Q: The target is the addiction module protein from Gammaproteobacteria, possibly one domain of it. What surface does the binder cover? These are the two chains, each numbered from its first residue.
Target: MKTLENYPIVELKLIYHLLSAQVPLHPELIESELLRDIQSCLLHQAMIEGIEVSTHEAWTEWLIRK
Starting binder: SEEAERLVEEIVEEVREKLSSLEELTAESISEIFKAAFERIDEVLSGYPPSIIRKYRKVLAKRLAEVYHEVQVKKELEELARQ

Modelled complex:
Amino acid sequence: MKTLENYPIVELKLIYHLLSAQVPLHPELIESELLRDIQSCLLHQAMIEGIEVSTHEAWTEWLIRK
Amino acid sequence: SEEAERLVEEIVEEVREKLSSLEELTAESISEIFKAAFERIDEVLSGYPPSIIRKYRKVLAKRLAEVYHEVQVKKELEELARQ
């Protein structure tokens, strides 16, 4: 059984980046346990790297970074 | 246009204030706030051509996703700090 940590972080960034942009048109996405788990994983890694995760500009720049 | 951009940002900031004031961000509350925002831009831009209205609905959607992220993550970090 795979956990989120077993997936490449580049893949998690891409999936999250694309889906999070859809929240205004599909608010039910905020109830997705999968999307929240992906976000938690990415937030944790970004904070370890010193990214200011609460600002969208810094967060997005980090998400599109390979 | 400069006027349309100003109107979009006014709506965005109203949404930021509404989201920030919520104790909990639920799909129901988010849906109501976003629906109202899209209705508002349709009202304030009703005199513009349909192609312009469509353009600024897309701009609004992008800005709302950004604002939602900022509010949601800030609330999450504040919750973690209280534990």

A: The binder, a small helical protein, covers a mostly helical face with one short loop. Three regions matter. The first is a greasy patch of target residues Val23, Pro24, Leu25, Pro27 and Ile30. The second is the loop Val53 to Thr55, with His56 and Trp59 beside it. The third is a more polar stretch with Arg36 and Gln39, next to Leu43 and Met47. The binder's second helix lies on the greasy patch, while its third helix runs from that patch to the loop. Everything here, structures and outcomes alike, is computed: each effect comes from how a structure prediction model scores the interface, and no experiment has confirmed any of it.

Q: Start near the end of the binder's third helix. Glu76 has no steady contact with the target. In this round, will the swap of glutamate 76 to threonine let the binder engage the target more strongly?

A: No, about as strongly, by the prediction. Thr76 has no steady contact either, so little at the interface changes. The parent sequence keeps Glu76.

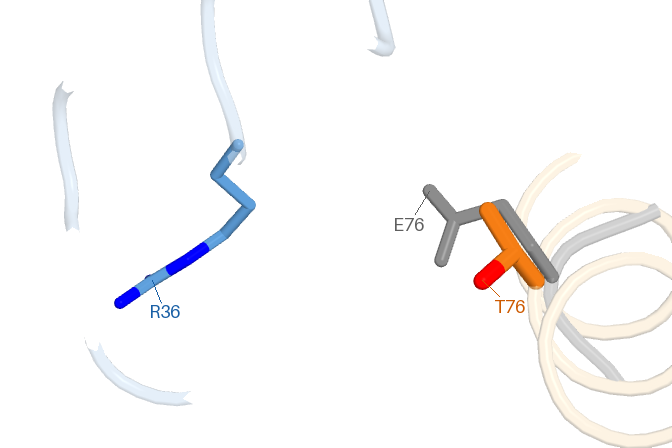
Glutamate 76 to threonine on the binder, old side chain gray and new one orange, with target Arg36 in blue. Here and below, any dashes link polar atoms that lie close in one sampled model; a bond that most other predictions lack is treated as absent in the text.

Q: Now the second helix. Phe34 lies against target Val23 and Pro24. Can you tell me whether phenylalanine 34 to glutamate improves or worsens binding to the target?

A: It is predicted to worsen it, by a large margin. The model no longer settles on a trustworthy placement, so there are no new contacts to read. A likely reason is that a charged side chain is a poor match for a greasy patch. Phe34 stays.

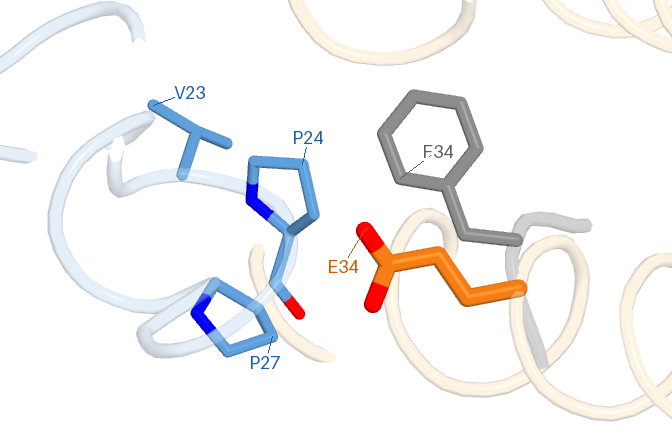
Phenylalanine 34 to glutamate on the binder, with target Val23, Pro24 and Pro27.

Q: Glu70, on the third helix, packs against target Thr55 and His56, and its side chain hydrogen-bonds to the backbone of His56. Would glutamate 70 to histidine make the binder better?

A: Probably not; it looks much worse in the prediction. Again the modelled complex is too uncertain to show what His70 touches. Losing glutamate's negative charge may be part of the cause, but the contacts cannot confirm it. Glu70 stays.

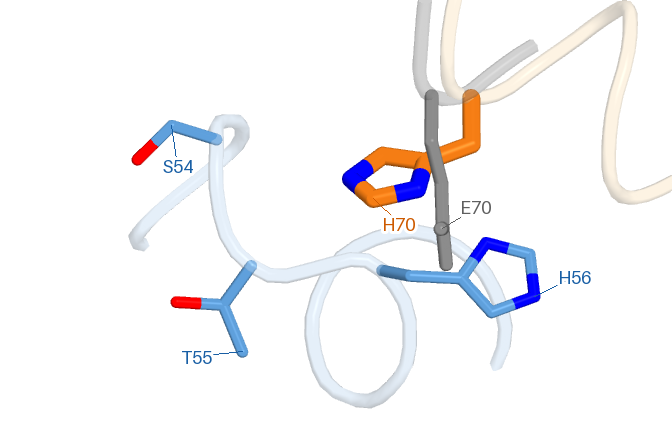
Glutamate 70 to histidine on the binder, with target Ser54, Thr55 and His56.

Q: What about a small polar residue there? The same Glu70 contacts are at stake. Will glutamate 70 to serine let the binder engage the target more strongly?

A: No, far less strongly, according to the model. Ser70 only grazes target Ser54 and His56, and the hydrogen bond to the His56 backbone is gone. Elsewhere, Phe34 loses its contact with Val23. Serine is probably too short to replace what glutamate does, so the parent sequence is unchanged.

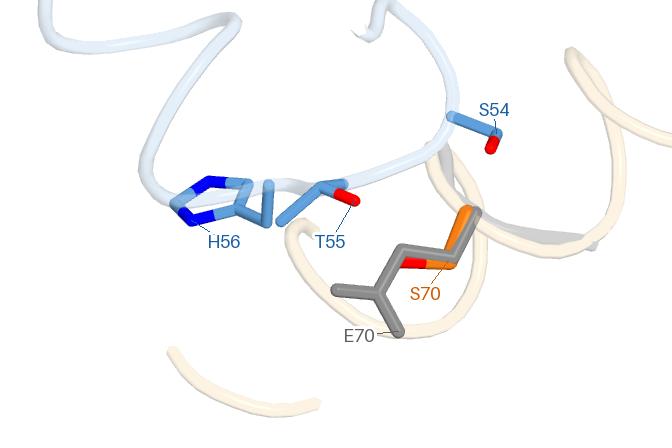
Glutamate 70 to serine on the binder, with target Ser54, Thr55 and His56.

Q: One turn or so along, Gln72 hydrogen-bonds to target Gln39. Can you tell me whether glutamine 72 to tryptophan improves or worsens binding?

A: The prediction is that it worsens it, and by a lot. Trp72 does pack against Gln39 and Leu43, and His69 picks up a hydrogen bond to Trp59. But the Gln72 hydrogen bond disappears, Ala65 loses Ala21, and Glu70 loses Thr55. Tryptophan's bulk may be disturbing its neighbors, at a cost its own new contacts don't repay. Gln72 stays.

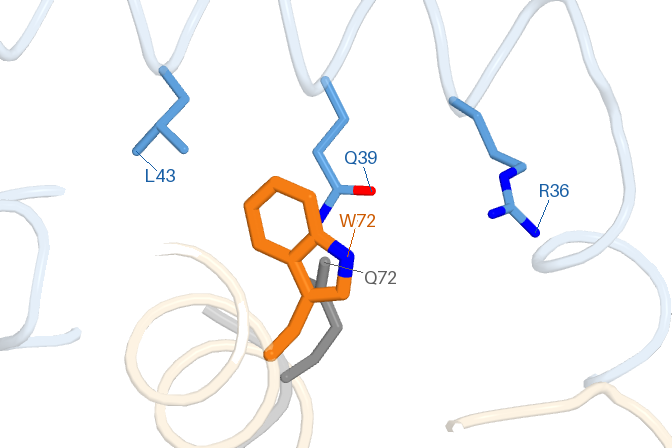
Glutamine 72 to tryptophan on the binder, with target Arg36, Gln39 and Leu43.

Q: Back to Glu70, with its packing on Thr55 and His56 and its hydrogen bond to the His56 backbone. Would glutamate 70 to tyrosine, a large aromatic, make the binder better?

A: Probably not; it is predicted to be much worse. Tyr70 makes only a slight contact with target Ser54. His69 gains a hydrogen bond to Trp59, which evidently doesn't compensate. Size alone seems unable to stand in for glutamate's charge and hydrogen bond. Glu70 remains.

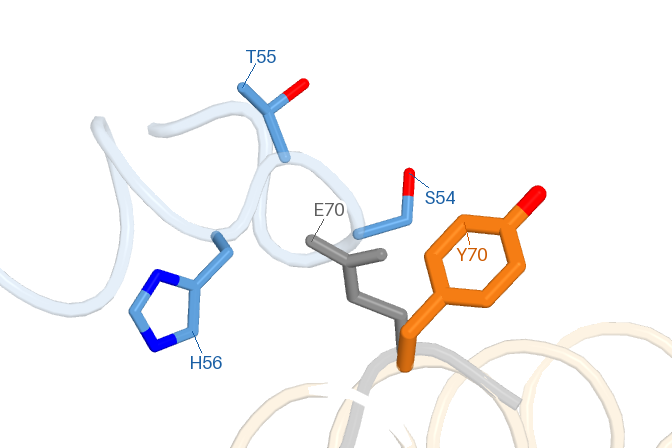
Glutamate 70 to tyrosine on the binder, with target Ser54, Thr55 and His56.

Q: On the second helix, Ser31 packs against target Pro27. Will serine 31 to proline let the binder engage the target more strongly?

A: No, less strongly, by the model's estimate. Pro31 touches both Pro27 and Ile30 of the target, Ala61 reaches Leu25, and His69 bonds to Trp59. Against that, Ala27 and Tyr68 lose Ile30, and Phe34 loses Val23. The bulkier side chain may be crowding a tight spot. Ser31 stays in the parent sequence.

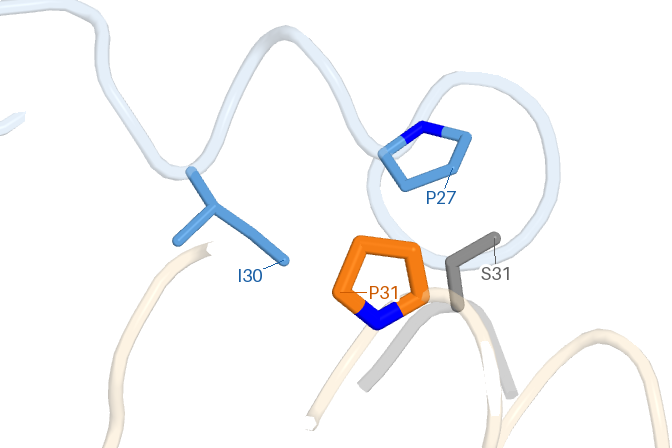
Serine 31 to proline on the binder, with target Pro27 and Ile30.

Q: A turn earlier, Ala27 packs against target Ile30 and Glu31. Can you tell me whether alanine 27 to serine improves or worsens binding?

A: Neither; it looks neutral in the prediction. Ser27 keeps both contacts and adds hydrogen bonds to Glu31, one from its backbone and one from its side chain. Serine is nearly as small as alanine, so it fits, but the extra bonds bring no clear predicted gain. Ala27 is kept.

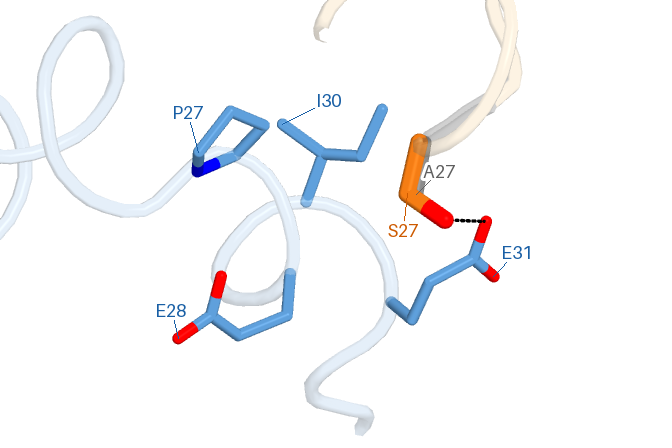
Alanine 27 to serine on the binder, with target Pro27, Glu28, Ile30 and Glu31.

Q: Both chains have an isoleucine 30, and the binder's packs against the target's. Would isoleucine 30 to valine on the binder make it better?

A: Probably, yes; the model favors it plainly. Val30 still packs against target Ile30, and the backbone of Ala27 now hydrogen-bonds to Glu31. Two contacts go: Ala27 with Ile30, and Phe38 with Leu25. Valine is slightly smaller and still greasy, so it may simply fit with less crowding. This swap is carried forward, and the parent sequence now has Val30.

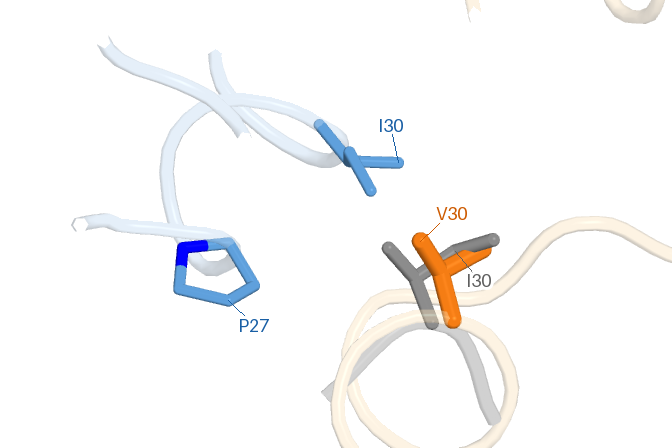
Isoleucine 30 to valine on the binder, with target Pro27 and Ile30.

Q: With Val30 in place, consider His69. Its side chain hydrogen-bonds to the backbone of target Val53 and packs against His56 and Trp59. Will histidine 69 to glutamine let the binder engage the target more strongly?

A: No, less strongly, as predicted. Gln69 hydrogen-bonds to Trp59 and packs on Tyr16, and Leu77 gains Val53 and Ser54. Missing are His69's bond to Val53 and its packing on His56, along with Phe34 on Val23, Leu64 on Pro24 and Glu66 on His56. Glutamine lacks histidine's aromatic ring, which may matter beside His56 and Trp59. His69 stays.

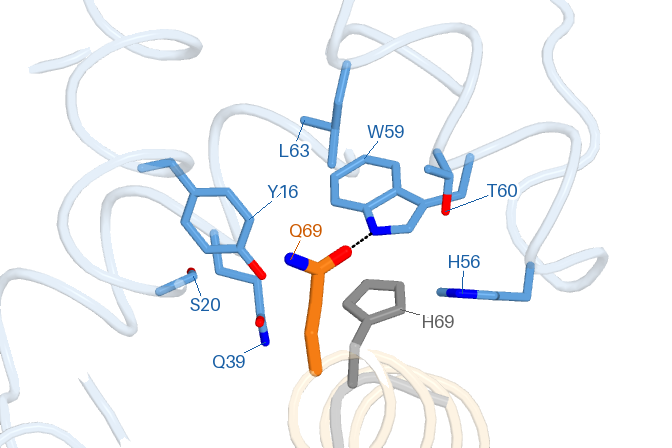
Histidine 69 to glutamine on the binder, with target Tyr16, Ser20, Gln39, His56, Trp59, Thr60 and Leu63.

Q: Glu66 also packs against target His56. Can you tell me whether glutamate 66 to threonine improves or worsens binding?

A: It worsens it, the prediction says. Thr66 still packs against His56, so the list of contacts doesn't explain the drop. Threonine is shorter and uncharged, which may make that contact less favorable. Glu66 stays.

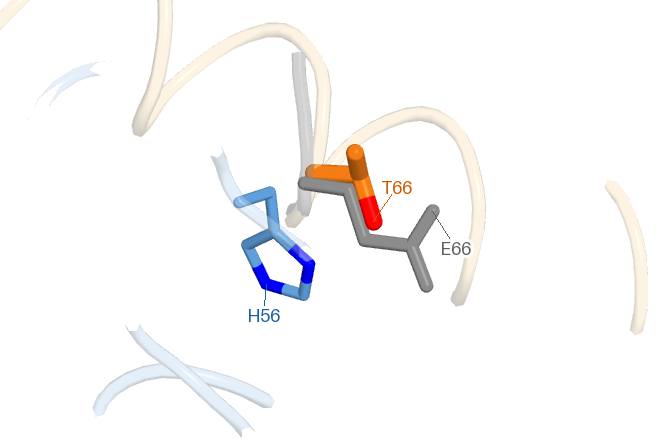
Glutamate 66 to threonine on the binder, with target His56.

Q: Tyr68 packs against target Val23 and Ile30. Would tyrosine 68 to tryptophan make the binder better?

A: Probably not; it is predicted to be about the same. Trp68 holds on to Val23 and Ile30. Around it, Ala27 regains Ile30 but loses its backbone bond to Glu31, Phe38 and Ala61 reach Leu25, and Phe34 loses Val23. One large aromatic seems to serve about as well as the other. The parent sequence keeps Tyr68.

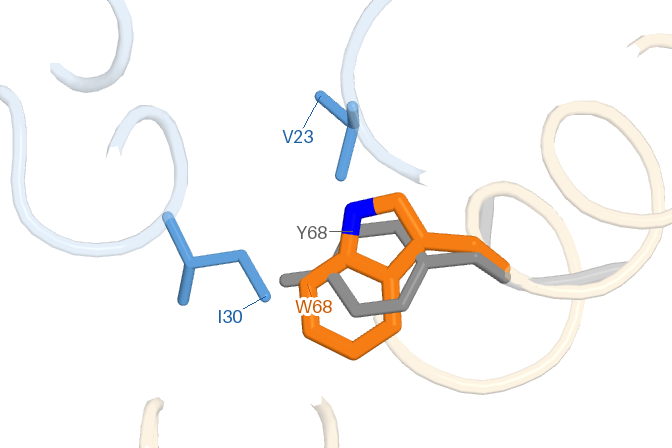
Tyrosine 68 to tryptophan on the binder, with target Val23 and Ile30.

Q: Ala65 sits against target Ala21 and Pro24. Will alanine 65 to isoleucine let the binder engage the target more strongly?

A: No, far less strongly, in the model's view. Ile65 keeps Pro24 but loses Ala21. Phe38 and Leu64 both lose Pro24, and Phe34 loses Val23. Isoleucine is probably too big for this spot and disturbs the packing around it. Ala65 stays.

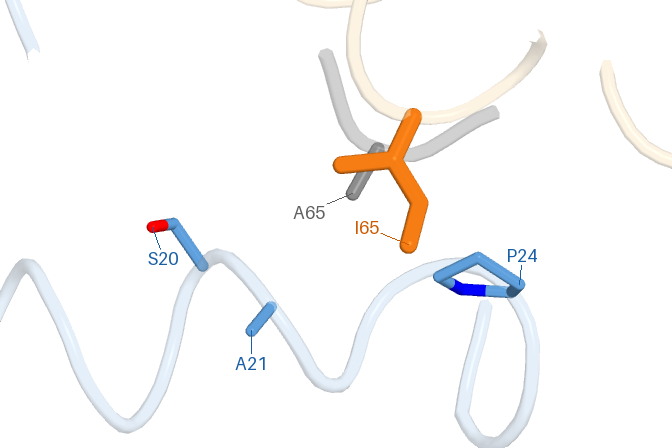
Alanine 65 to isoleucine on the binder, with target Ser20, Ala21 and Pro24.

Q: Near the end of the third helix, Leu77 packs against target Met47. Can you tell me whether leucine 77 to asparagine improves or worsens binding?

A: It is predicted to worsen it greatly. Asn77 has no steady contact with the target, Val73 loses Leu43, and Ala27 loses its backbone bond to Glu31. His69's new hydrogen bond to Trp59 doesn't make up for this. A polar side chain is a weak partner for greasy Met47. Leu77 remains.

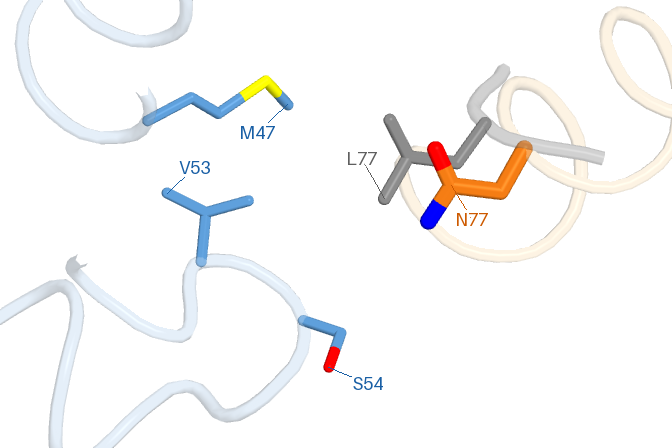
Leucine 77 to asparagine on the binder, with target Met47, Val53 and Ser54.

Q: Return to Phe34, which packs against target Val23 and Pro24. Would phenylalanine 34 to histidine, still a ring but a more polar one, make the binder better?

A: Probably not; it looks worse in the prediction. His34 keeps Pro24 but loses Val23. The likely reason is that histidine is smaller and more polar than this greasy patch favors. Phe34 stays.

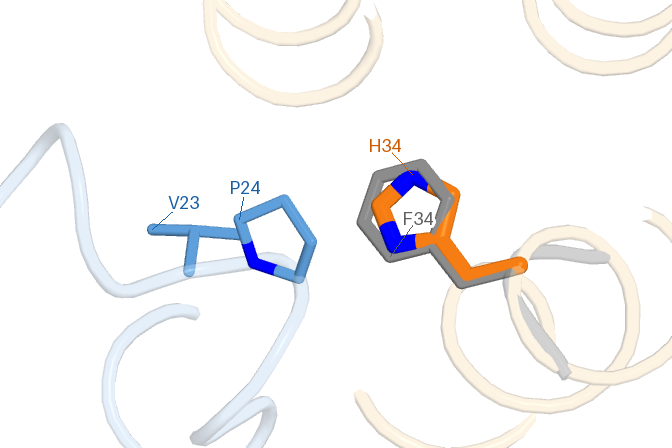
Phenylalanine 34 to histidine on the binder, with target Val23 and Pro24.

Q: Ser31 still packs against target Pro27. Will serine 31 to glycine, which removes the side chain, let the binder engage the target more strongly?

A: Yes, more strongly, by the prediction, and plainly so. Gly31 hardly meets Pro27, though Phe38 now packs on Leu25. The contacts only partly account for the gain; relief of crowding at a tight spot is one possibility. The swap is carried forward, so the parent sequence now has Val30 and Gly31.

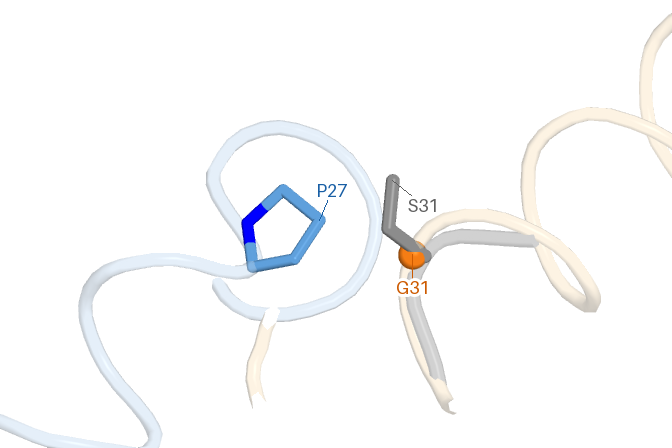
Serine 31 to glycine on the binder, with target Pro27.

Q: At Ala65, which packs against target Ala21 and Pro24, can you tell me whether alanine 65 to serine improves or worsens binding?

A: Neither; the model sees no clear difference. Ser65 keeps both contacts, probably because it is almost as small as alanine. Ala65 is retained.

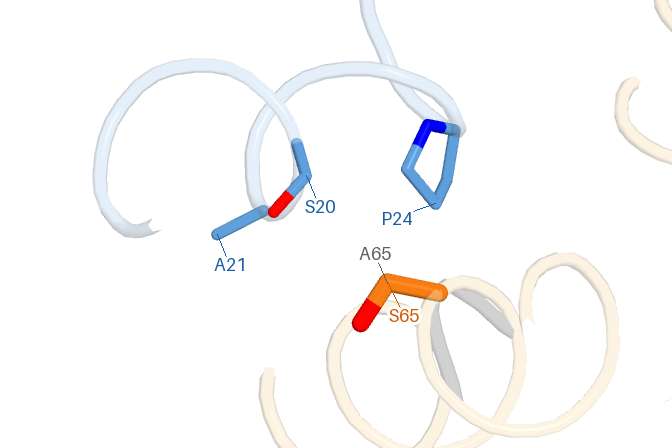
Alanine 65 to serine on the binder, with target Ser20, Ala21 and Pro24.

Q: And Val30, which packs against target Ile30: would valine 30 to threonine make the binder better?

A: Probably not; it is predicted to be unchanged. Thr30 makes the same contact. Threonine is close to valine in size, which may be why it is tolerated, but its added polarity brings no visible benefit. Val30 stays.

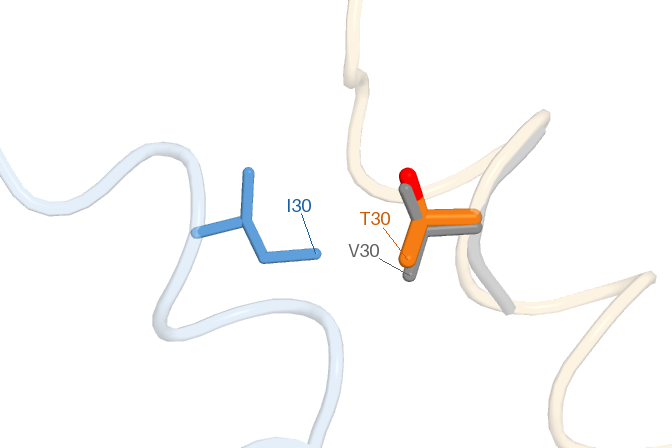
Valine 30 to threonine on the binder, with target Ile30.

Q: Which sequence comes out best overall?

A: The one carrying two swaps, isoleucine 30 to valine and serine 31 to glycine. It is predicted to be far better than the starting design, and its modelled interface is confident. In that model Glu76 also forms a salt bridge with target Arg36.
Best binder: SEEAERLVEEIVEEVREKLSSLEELTAESVGEIFKAAFERIDEVLSGYPPSIIRKYRKVLAKRLAEVYHEVQVKKELEELARQ

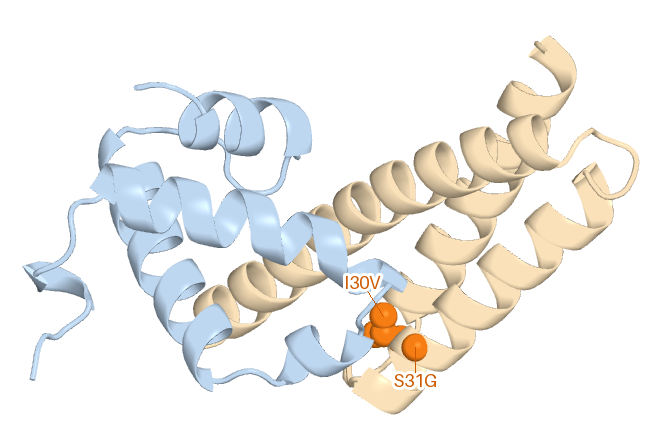
The whole final complex, target pale blue and binder pale orange, with the side chains that differ from the start shown as orange spheres.

Q: So what does this target want from a binder?

A: On the greasy patch, the predictions favor a large, greasy aromatic at 34, against Val23 and Pro24; glutamate and histidine both lose there. Position 68 takes either tyrosine or tryptophan. Where the helices come close, small is favored: alanine or serine at 27 and 65, but not isoleucine at 65. At 31, glycine beats serine and proline falls behind it. Position 30 favors valine or threonine, slightly smaller than isoleucine.

Around the loop, keep Glu70, whose side chain bonds to the His56 backbone; histidine, serine and tyrosine all fail badly in its place. Histidine at 69 and glutamate at 66 are also favored over the single alternative tried at each. Further along, glutamine at 72 is favored over a bulky tryptophan, and greasy leucine at 77 over asparagine. Position 76 is less certain: threonine matches glutamate in the starting design, but the salt bridge to Arg36 appears only in the final model. Phe38, Leu64 and Val73 also line the interface, but no swap tests them.

The things to avoid are polar or charged groups against the greasy patch, bulk where the helices sit close, and trading away Glu70. A new contact is no guarantee of a better prediction, as tryptophan 72 shows.